# Mutating a nanobody against desulfoferrodoxin

Target, desulfoferrodoxin: MIRCNQLYICEHCGNIVEIVQAGGPKVRCCGQAMTLLEENTRDAAQEKHVPVVVEEDGGIRVTVGEVAHPMTDEHWIPWIEVIQGPTILRKHLLPGETPEAFFAGIKGPVVARAYCNLHGHWTRG

Starting nanobody: QVQLVESGGGLVQAGGSLRLSCAASGFTVSTYWMGWYRQAPGKQRELVAAIGLFGSIMYADFVEGRFTISRGNAKNTVYLQMNSLSVEDTAVYYCATKFFRFAGPPKEYWGQGTQVTVSS

In silico complex, binder last:
């Protein structure tokens, strides 16, 4: 079933949507049902994909991953998110940037997640 | 470099079956969108079937359940099993991939094509 905060992709056009409010059984794009981006299910290097969360003065830093992920035009991390209780924060990243994000004002446990355009959705927490 | 090589085409009687293969090199088929297209004389190239990196599968309406796309990861190959063929399926069949990217449209790579001819 569709749940809040799930991500879905249309593999025909590349659209990715986030479920803000669950209201129906399916999300469709380009004449077909969209595919759920299940976390931590792809057969790929965990050390490059599972987010690493480090506390720093004034917030937290999330790095993808323990070994830095590629950030090229064809293979990169388009965004990093943290979820804490009712709040989700997202930083979009560009090819050429370091695969990391700093989230000011966040303390304590979070769920961190990141998306790789070739290897899917990955989470820690 | 990215290369796609189709094989398995040929002459077949109506009602028959063929299995097309697309051997890929320079990339891993499970990490990219893969599609089969066809082009009959005087017609535009049209999508037949596609398989996505997250497991989505799409067929054109004219396939009507007769074809199956699949991936053989050990051989880095994509297949199109074509059953119940009719003369309307006669065309050159092409394998293609799309590399989605941040800047610009997907990069498309194409094979040379393989001829499928269905006789009555």
């Amino acid at each position: 079933m569709i749940r809040c905060n799930q991500l879905y992709i249309c593999e025909h056009c590349g659209n990715i949507v986030e479920i803000v409010q669950a209201g129906g059984p399916k999300v469709r794009c380009c004449g077909q049902a969209m595919t759920l981006l299940e976390e931590n299910t792809r057969d790929a290097a965990q050390e490059k994909h599972v987010p690493v969360v480090v506390e720093e003065d004034g917030g937290i830093r999330v790095t993808v991953g323990e070994v830095a992920h590629p950030m090229t035009d064809e293979h990169w991390i388009p965004w990093i998110e943290v979820i804490q209780g009712p709040t989700i924060l997202r930083k979009h990243l560009l090819p050429g940037e370091t695969p990391e994000a700093f989230f000011a004002g966040i303390k304590g446990p979070v769920v961190a997640r990141a998306y790789c355009n070739l290897h899917g959705h990955w989470t820690r927490g | 470099q990215v290369q796609l090589v189709e094989s398995g085409g040929g002459l077949v009687q109506a009602g028959g079956s063929l299995r097309l293969s697309c051997a890929a090199s320079g990339f891993t088929v499970s990490t990219y969108w893969m599609g089969w297209y066809r082009q009959a004389p005087g017609k535009q190239r049209e999508l037949v079937a596609a398989i996505g990196l997250f497991g989505s599968i799409m067929y054109a309406d004219f396939v009507e359940g007769r074809f199956t796309i699949s991936r053989g990861n050990a051989k880095n190959t994509v297949y199109l099993q074509m059953n119940s063929l009719s003369v309307e399926d006669t065309a050159v069949y092409y394998c293609a991939t799309k590399f989605f990217r941040f800047a610009g449209p997907p990069k498309e790579y194409w094979g040379q094509g393989t001829q499928v001819t269905v006789s009555s």

The nanobody's CDR2 hydrogen-bonded to target E11 and R42, while CDR1 rested against target L118. CDR3 reached from target H12 and C13 to the acidic pair D73 and E74 and a hydrophobic patch of W76, L94 and P95. Numbering runs sequentially along each chain, without an antibody scheme.

Every structure and outcome here was predicted by computation, and none was measured. Each candidate was made from the best design so far, called the reference, and compared with it.

## A103Y

Binder A103, in CDR3, made a backbone hydrogen bond to target D73. With tyrosine there, the candidate ranked about the same and was not kept. The bond survived and the ring packed against target D73 and P95, but lost contacts with target H12 and C13 may have offset the gain.

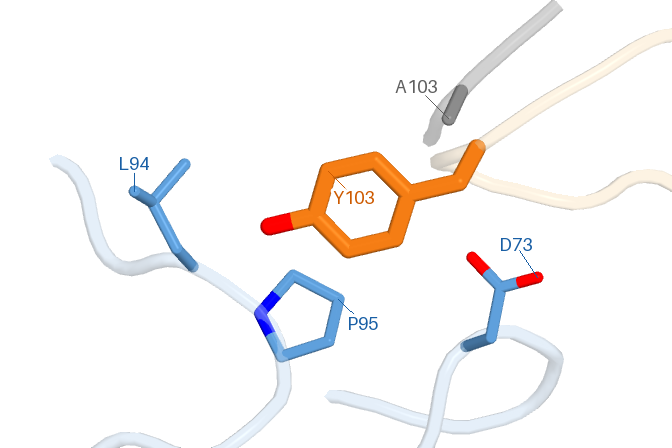
A103Y beside target D73, L94 and P95, with the old side chain gray, the new one orange and target residues blue. Throughout, dashed lines are the polar contacts of just the one model drawn; the discussion ignores those that don't recur across predictions.

## K98M

Binder K98, also in CDR3, hydrogen-bonded to the backbone of target H12. Methionine weakened the modelled interaction. It found no stable contact, and binder F100 came away from target C13. Methionine has similar length but no hydrogen-bond donor in its side chain, so the lysine's amino group probably mattered.

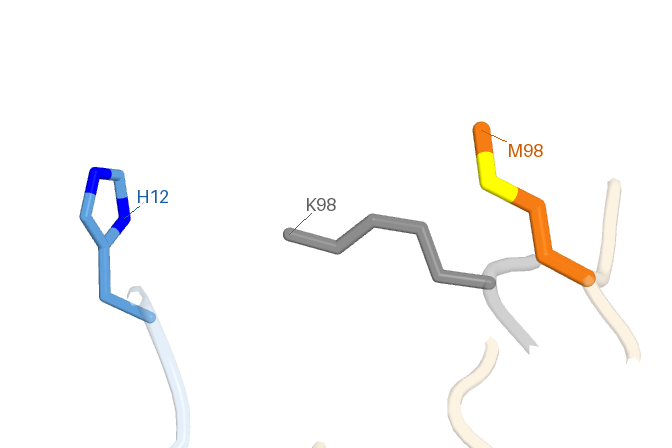
K98M beside target H12.

## F54R

In CDR2, binder F54 lay among target I9, E11, L37, R42 and G120. The arginine candidate ranked lower. R54 touched target E11, T35 and L37 but gave up I9 and G120, and its charge sat near target R42. Lost packing and charge repulsion were both plausible causes.

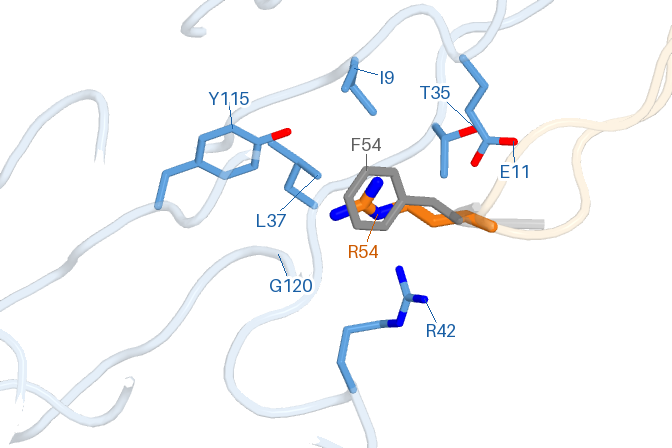
F54R among target I9, E11, T35, L37, R42 and G120.

## A103G

This mutation removed the methyl group from binder A103, whose backbone bonded to target D73. The ranking was essentially unchanged, and the reference stayed. G103 had no lasting contact with the target, suggesting that even the backbone bond was dispensable.

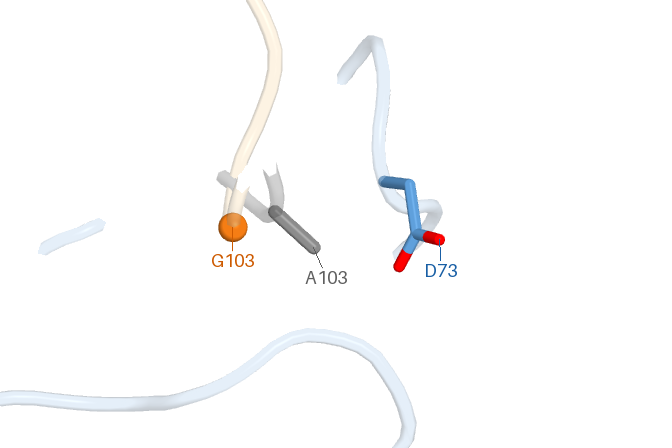
A103G next to target D73.

## G52R

Binder G52, in CDR2, only grazed target E11. Arginine was predicted to destabilize the complex severely. No reliable binding geometry emerged, so there were no new contacts to interpret. A large side chain may simply not have fitted.

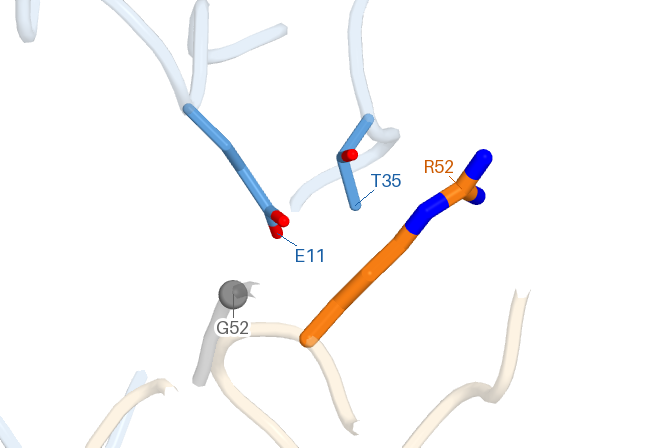
G52R with target E11 and T35.

## L53H

Binder L53 made backbone hydrogen bonds to target E11 and R42 and leaned against L118. With histidine, the modelled interface improved, and this candidate became the reference. H53 kept the backbone bonds and traded the L118 packing for a side-chain hydrogen bond to E11, while binder K98 gained packing against target H12. A polar group apparently suited these charged surroundings better than leucine did.

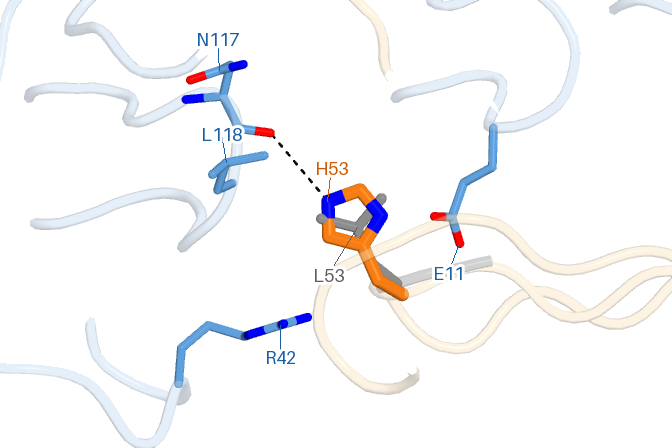
L53H among target E11, R42, N117 and L118.

## F54R with H53 in place

Arginine again replaced binder F54, which now contacted target I9, E11, L37, R42, Y115 and G120. The candidate ranked far lower. Of those partners R54 retained only E11 and L37, and binder H53 lost its hydrogen bonds to E11. The phenyl ring probably both filled a pocket and positioned its neighbour.

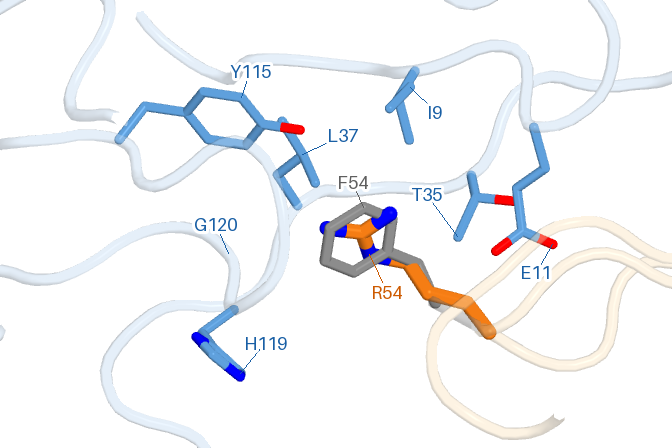
F54R among target I9, E11, L37, Y115 and G120.

## G52Y

Tyrosine went in at binder G52, which had only marginal contact with target E11. The modelled interaction became much weaker. Y52 did pack against target E11 and H12, but E11 lost its packing with binder W33 and its bond to the H53 side chain. Taken with G52R, this suggested that bulk here disrupted the arrangement around E11.

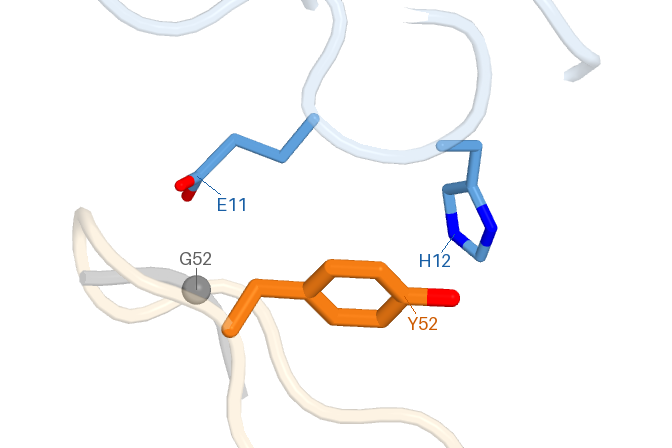
G52Y beside target E11 and H12.

## R101S

Binder R101, in CDR3, lay against target D73 and E74. The modelled interface deteriorated with serine. S101 merely brushed target D73, E74 and W76, and binder K98 lost its packing on target H12. Serine probably lacked both the reach and the positive charge to complement the acidic pair.

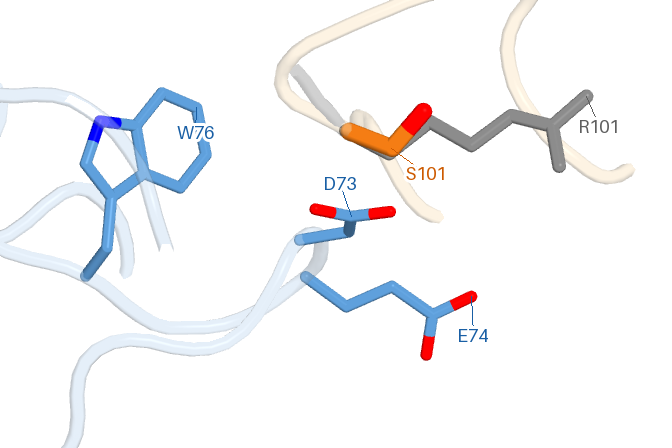
R101S near target D73, E74 and W76.

## H53I

Binder H53 bonded to target E11 and R42 through its backbone, and to E11 through its ring. Swapping in isoleucine was predicted to destabilize the complex. Only the backbone bonds remained, while binder W33 and K98 lost hold of target E11 and H12, respectively. This fitted a preference for a hydrogen-bonding side chain.

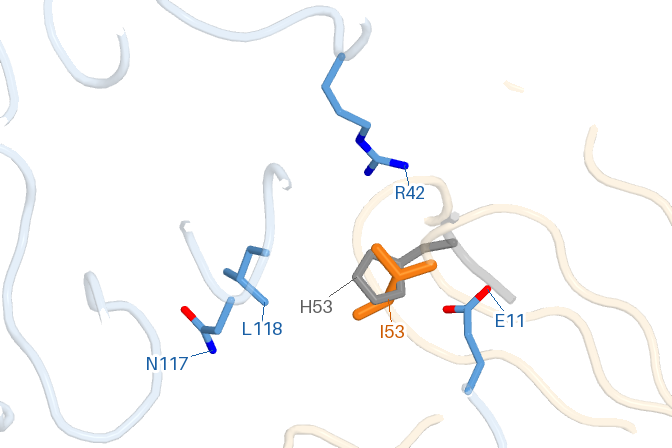
H53I with target E11, R42, N117 and L118.

## R101Y

Tyrosine replaced binder R101, which packed along target D73 and E74. This candidate ranked below the reference. Y101 contacted E74 alone, and the salt bridge from binder K107 to E74 disappeared. Since a large neutral residue had now fallen short as well as a small one, arginine's charge or flexible reach likely mattered more than bulk.

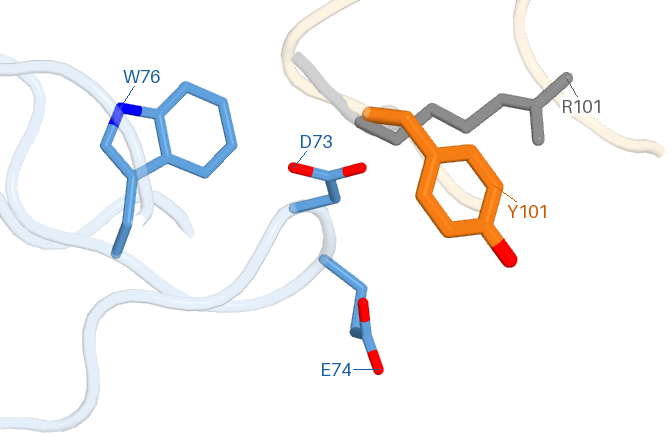
R101Y beside target D73, E74 and W76.

## F99Y

This mutation added a hydroxyl to binder F99, a CDR3 residue that scarcely reached target E74. The modelled interaction got weaker. Y99 packed against E74, and binder S30 lost its backbone bond to target R42. These small changes did not clearly explain the result.

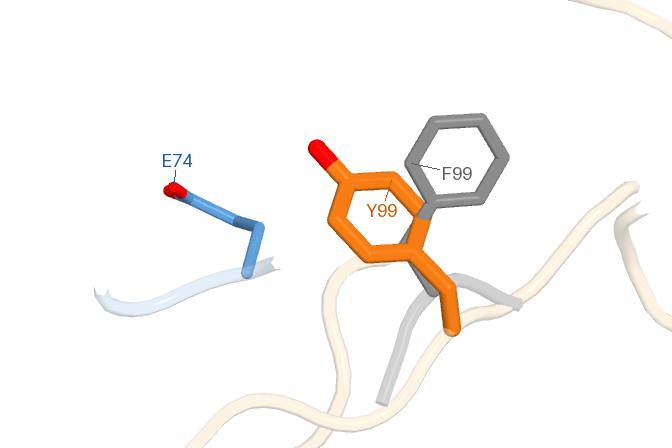
F99Y next to target E74.

## H53N

Asparagine replaced binder H53, with its backbone bonds to target E11 and R42 and its side-chain bond to E11. The mutation was predicted to stabilize the complex, making this the new reference.

N53 kept the backbone bond to E11, and its side chain hydrogen-bonded to R42 and the backbone of target L118. An amide can both accept and donate hydrogen bonds, which probably let it bridge these partners. That seemed to outweigh the contacts binder S30 and T31 lost with R42 and L118.

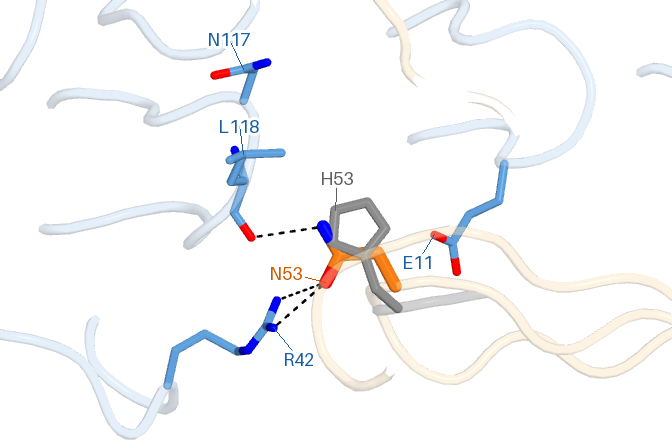
H53N among target E11, R42, N117 and L118.

## F54L

Binder F54 still sat among target I9, E11, L37, R42, Y115 and G120. With leucine, the modelled interface deteriorated sharply. L54 packed only against target E11, T35 and R42, and binder N53 and G55 lost hydrogen bonds to R42 and E11, respectively. Hydrophobicity alone was apparently not enough, and the pocket seemed to need the ring's size and flat shape.

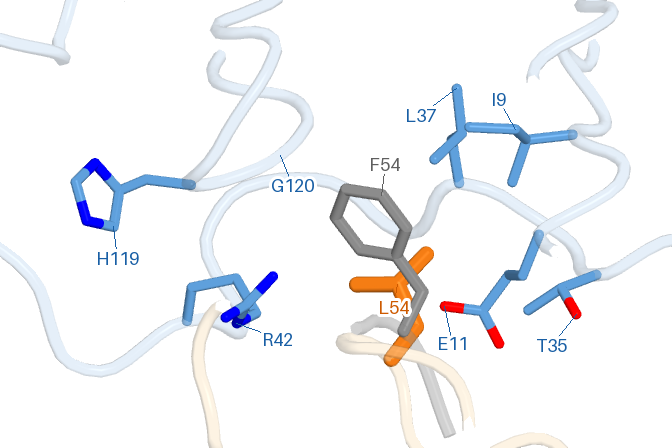
F54L among target I9, E11, T35, L37, R42 and G120.

## Y32V

In CDR1, binder Y32 rested on target L118. The valine candidate ranked lower. V32 made no consistent target contact, probably because it was too short, and the return of binder S30's backbone bond to target R42 did not compensate.

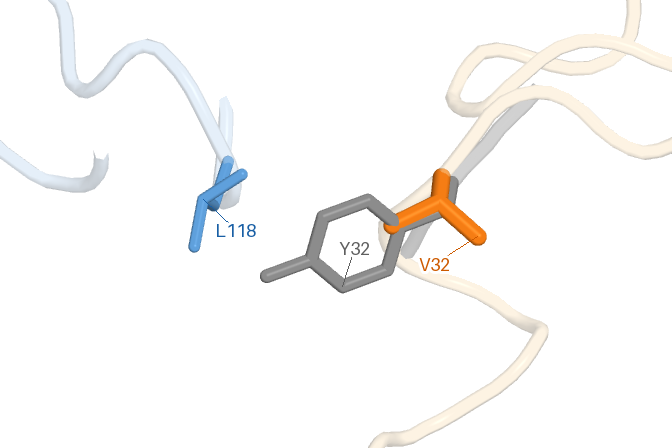
Y32V beside target L118.

## K98N

Binder K98 both packed against target H12 and bonded to its backbone. Asparagine made the modelled interaction far weaker. N98 held no stable contact, binder F100 left target C13 and G14, and binder R101 left target D73. Alongside K98M, this suggested that the position needed length and a donor group together, perhaps to anchor the rest of CDR3.

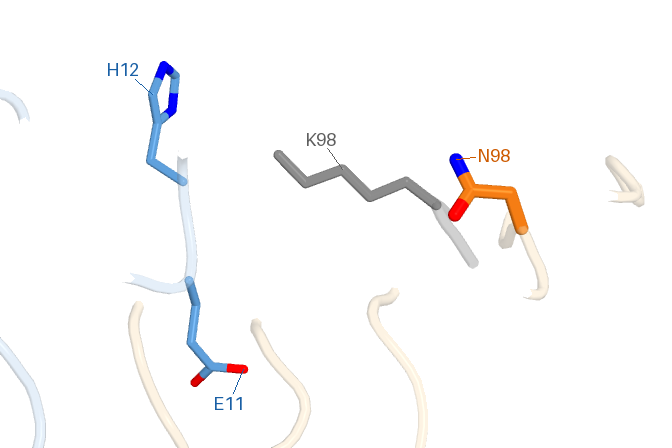
K98N near target E11 and H12.

## Y32H

Histidine took the place of binder Y32, which lay against target L118. The candidate ranked about level with the reference and was not carried forward. H32 preserved the L118 packing, and binder S30 regained its backbone bond to target R42. Either ring could apparently provide the contact that valine had missed.

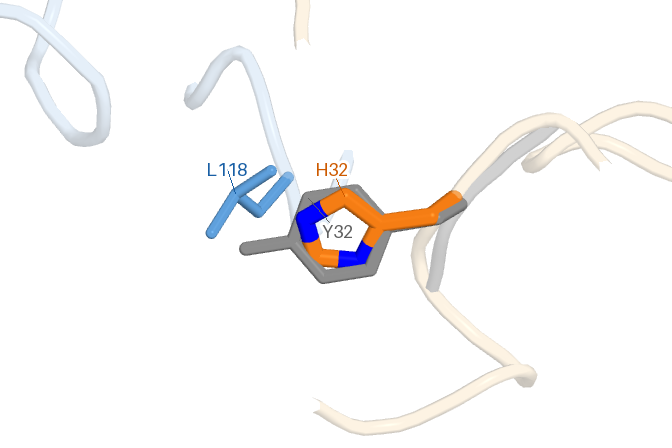
Y32H next to target L118.

## The final design

The best design was the H53N candidate, which differed from the start only by L53N, reached by way of histidine. It ranked far higher than the starting nanobody, and its interface was predicted with confidence.

Final nanobody: QVQLVESGGGLVQAGGSLRLSCAASGFTVSTYWMGWYRQAPGKQRELVAAIGNFGSIMYADFVEGRFTISRGNAKNTVYLQMNSLSVEDTAVYYCATKFFRFAGPPKEYWGQGTQVTVSS

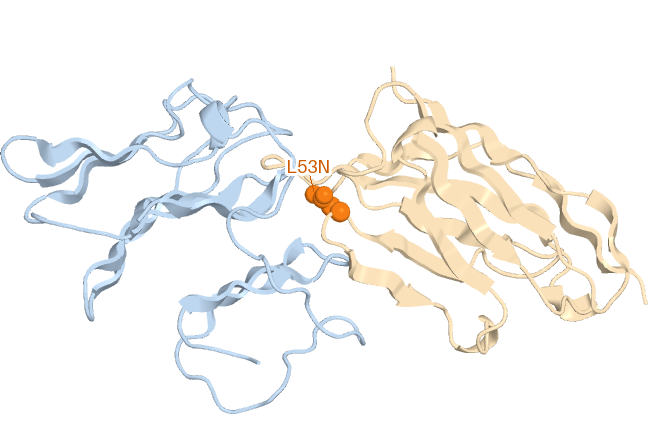
The whole final complex, with the target pale blue, the binder pale orange and the binder's N53 side chain as orange spheres.

## What this target wants from a binder

The predictions favored a CDR2 fitted closely around target E11, with backbone hydrogen bonds from binder positions 53 to 56. Position 53 did best with a hydrogen-bonding side chain, especially asparagine bridging target R42 and L118. Position 54 favored phenylalanine in the pocket lined by target I9, L37 and Y115, and position 52 favored glycine over bulky residues.

In CDR3, the models preferred binder K98 reaching the backbone of target H12, and binder R101 against target D73 and E74. Binder F102 on the hydrophobic patch and the K107 salt bridge were also part of the interface, though neither was mutated. In CDR1, position 32 favored a ring, either tyrosine or histidine, against target L118. Binder position 103 tolerated both glycine and tyrosine.

The binder changes that the predictions argued against were bulk at 52, a purely hydrophobic side chain at 53, arginine or leucine at 54, valine at 32, tyrosine at 99, and neutral replacements for K98 or R101.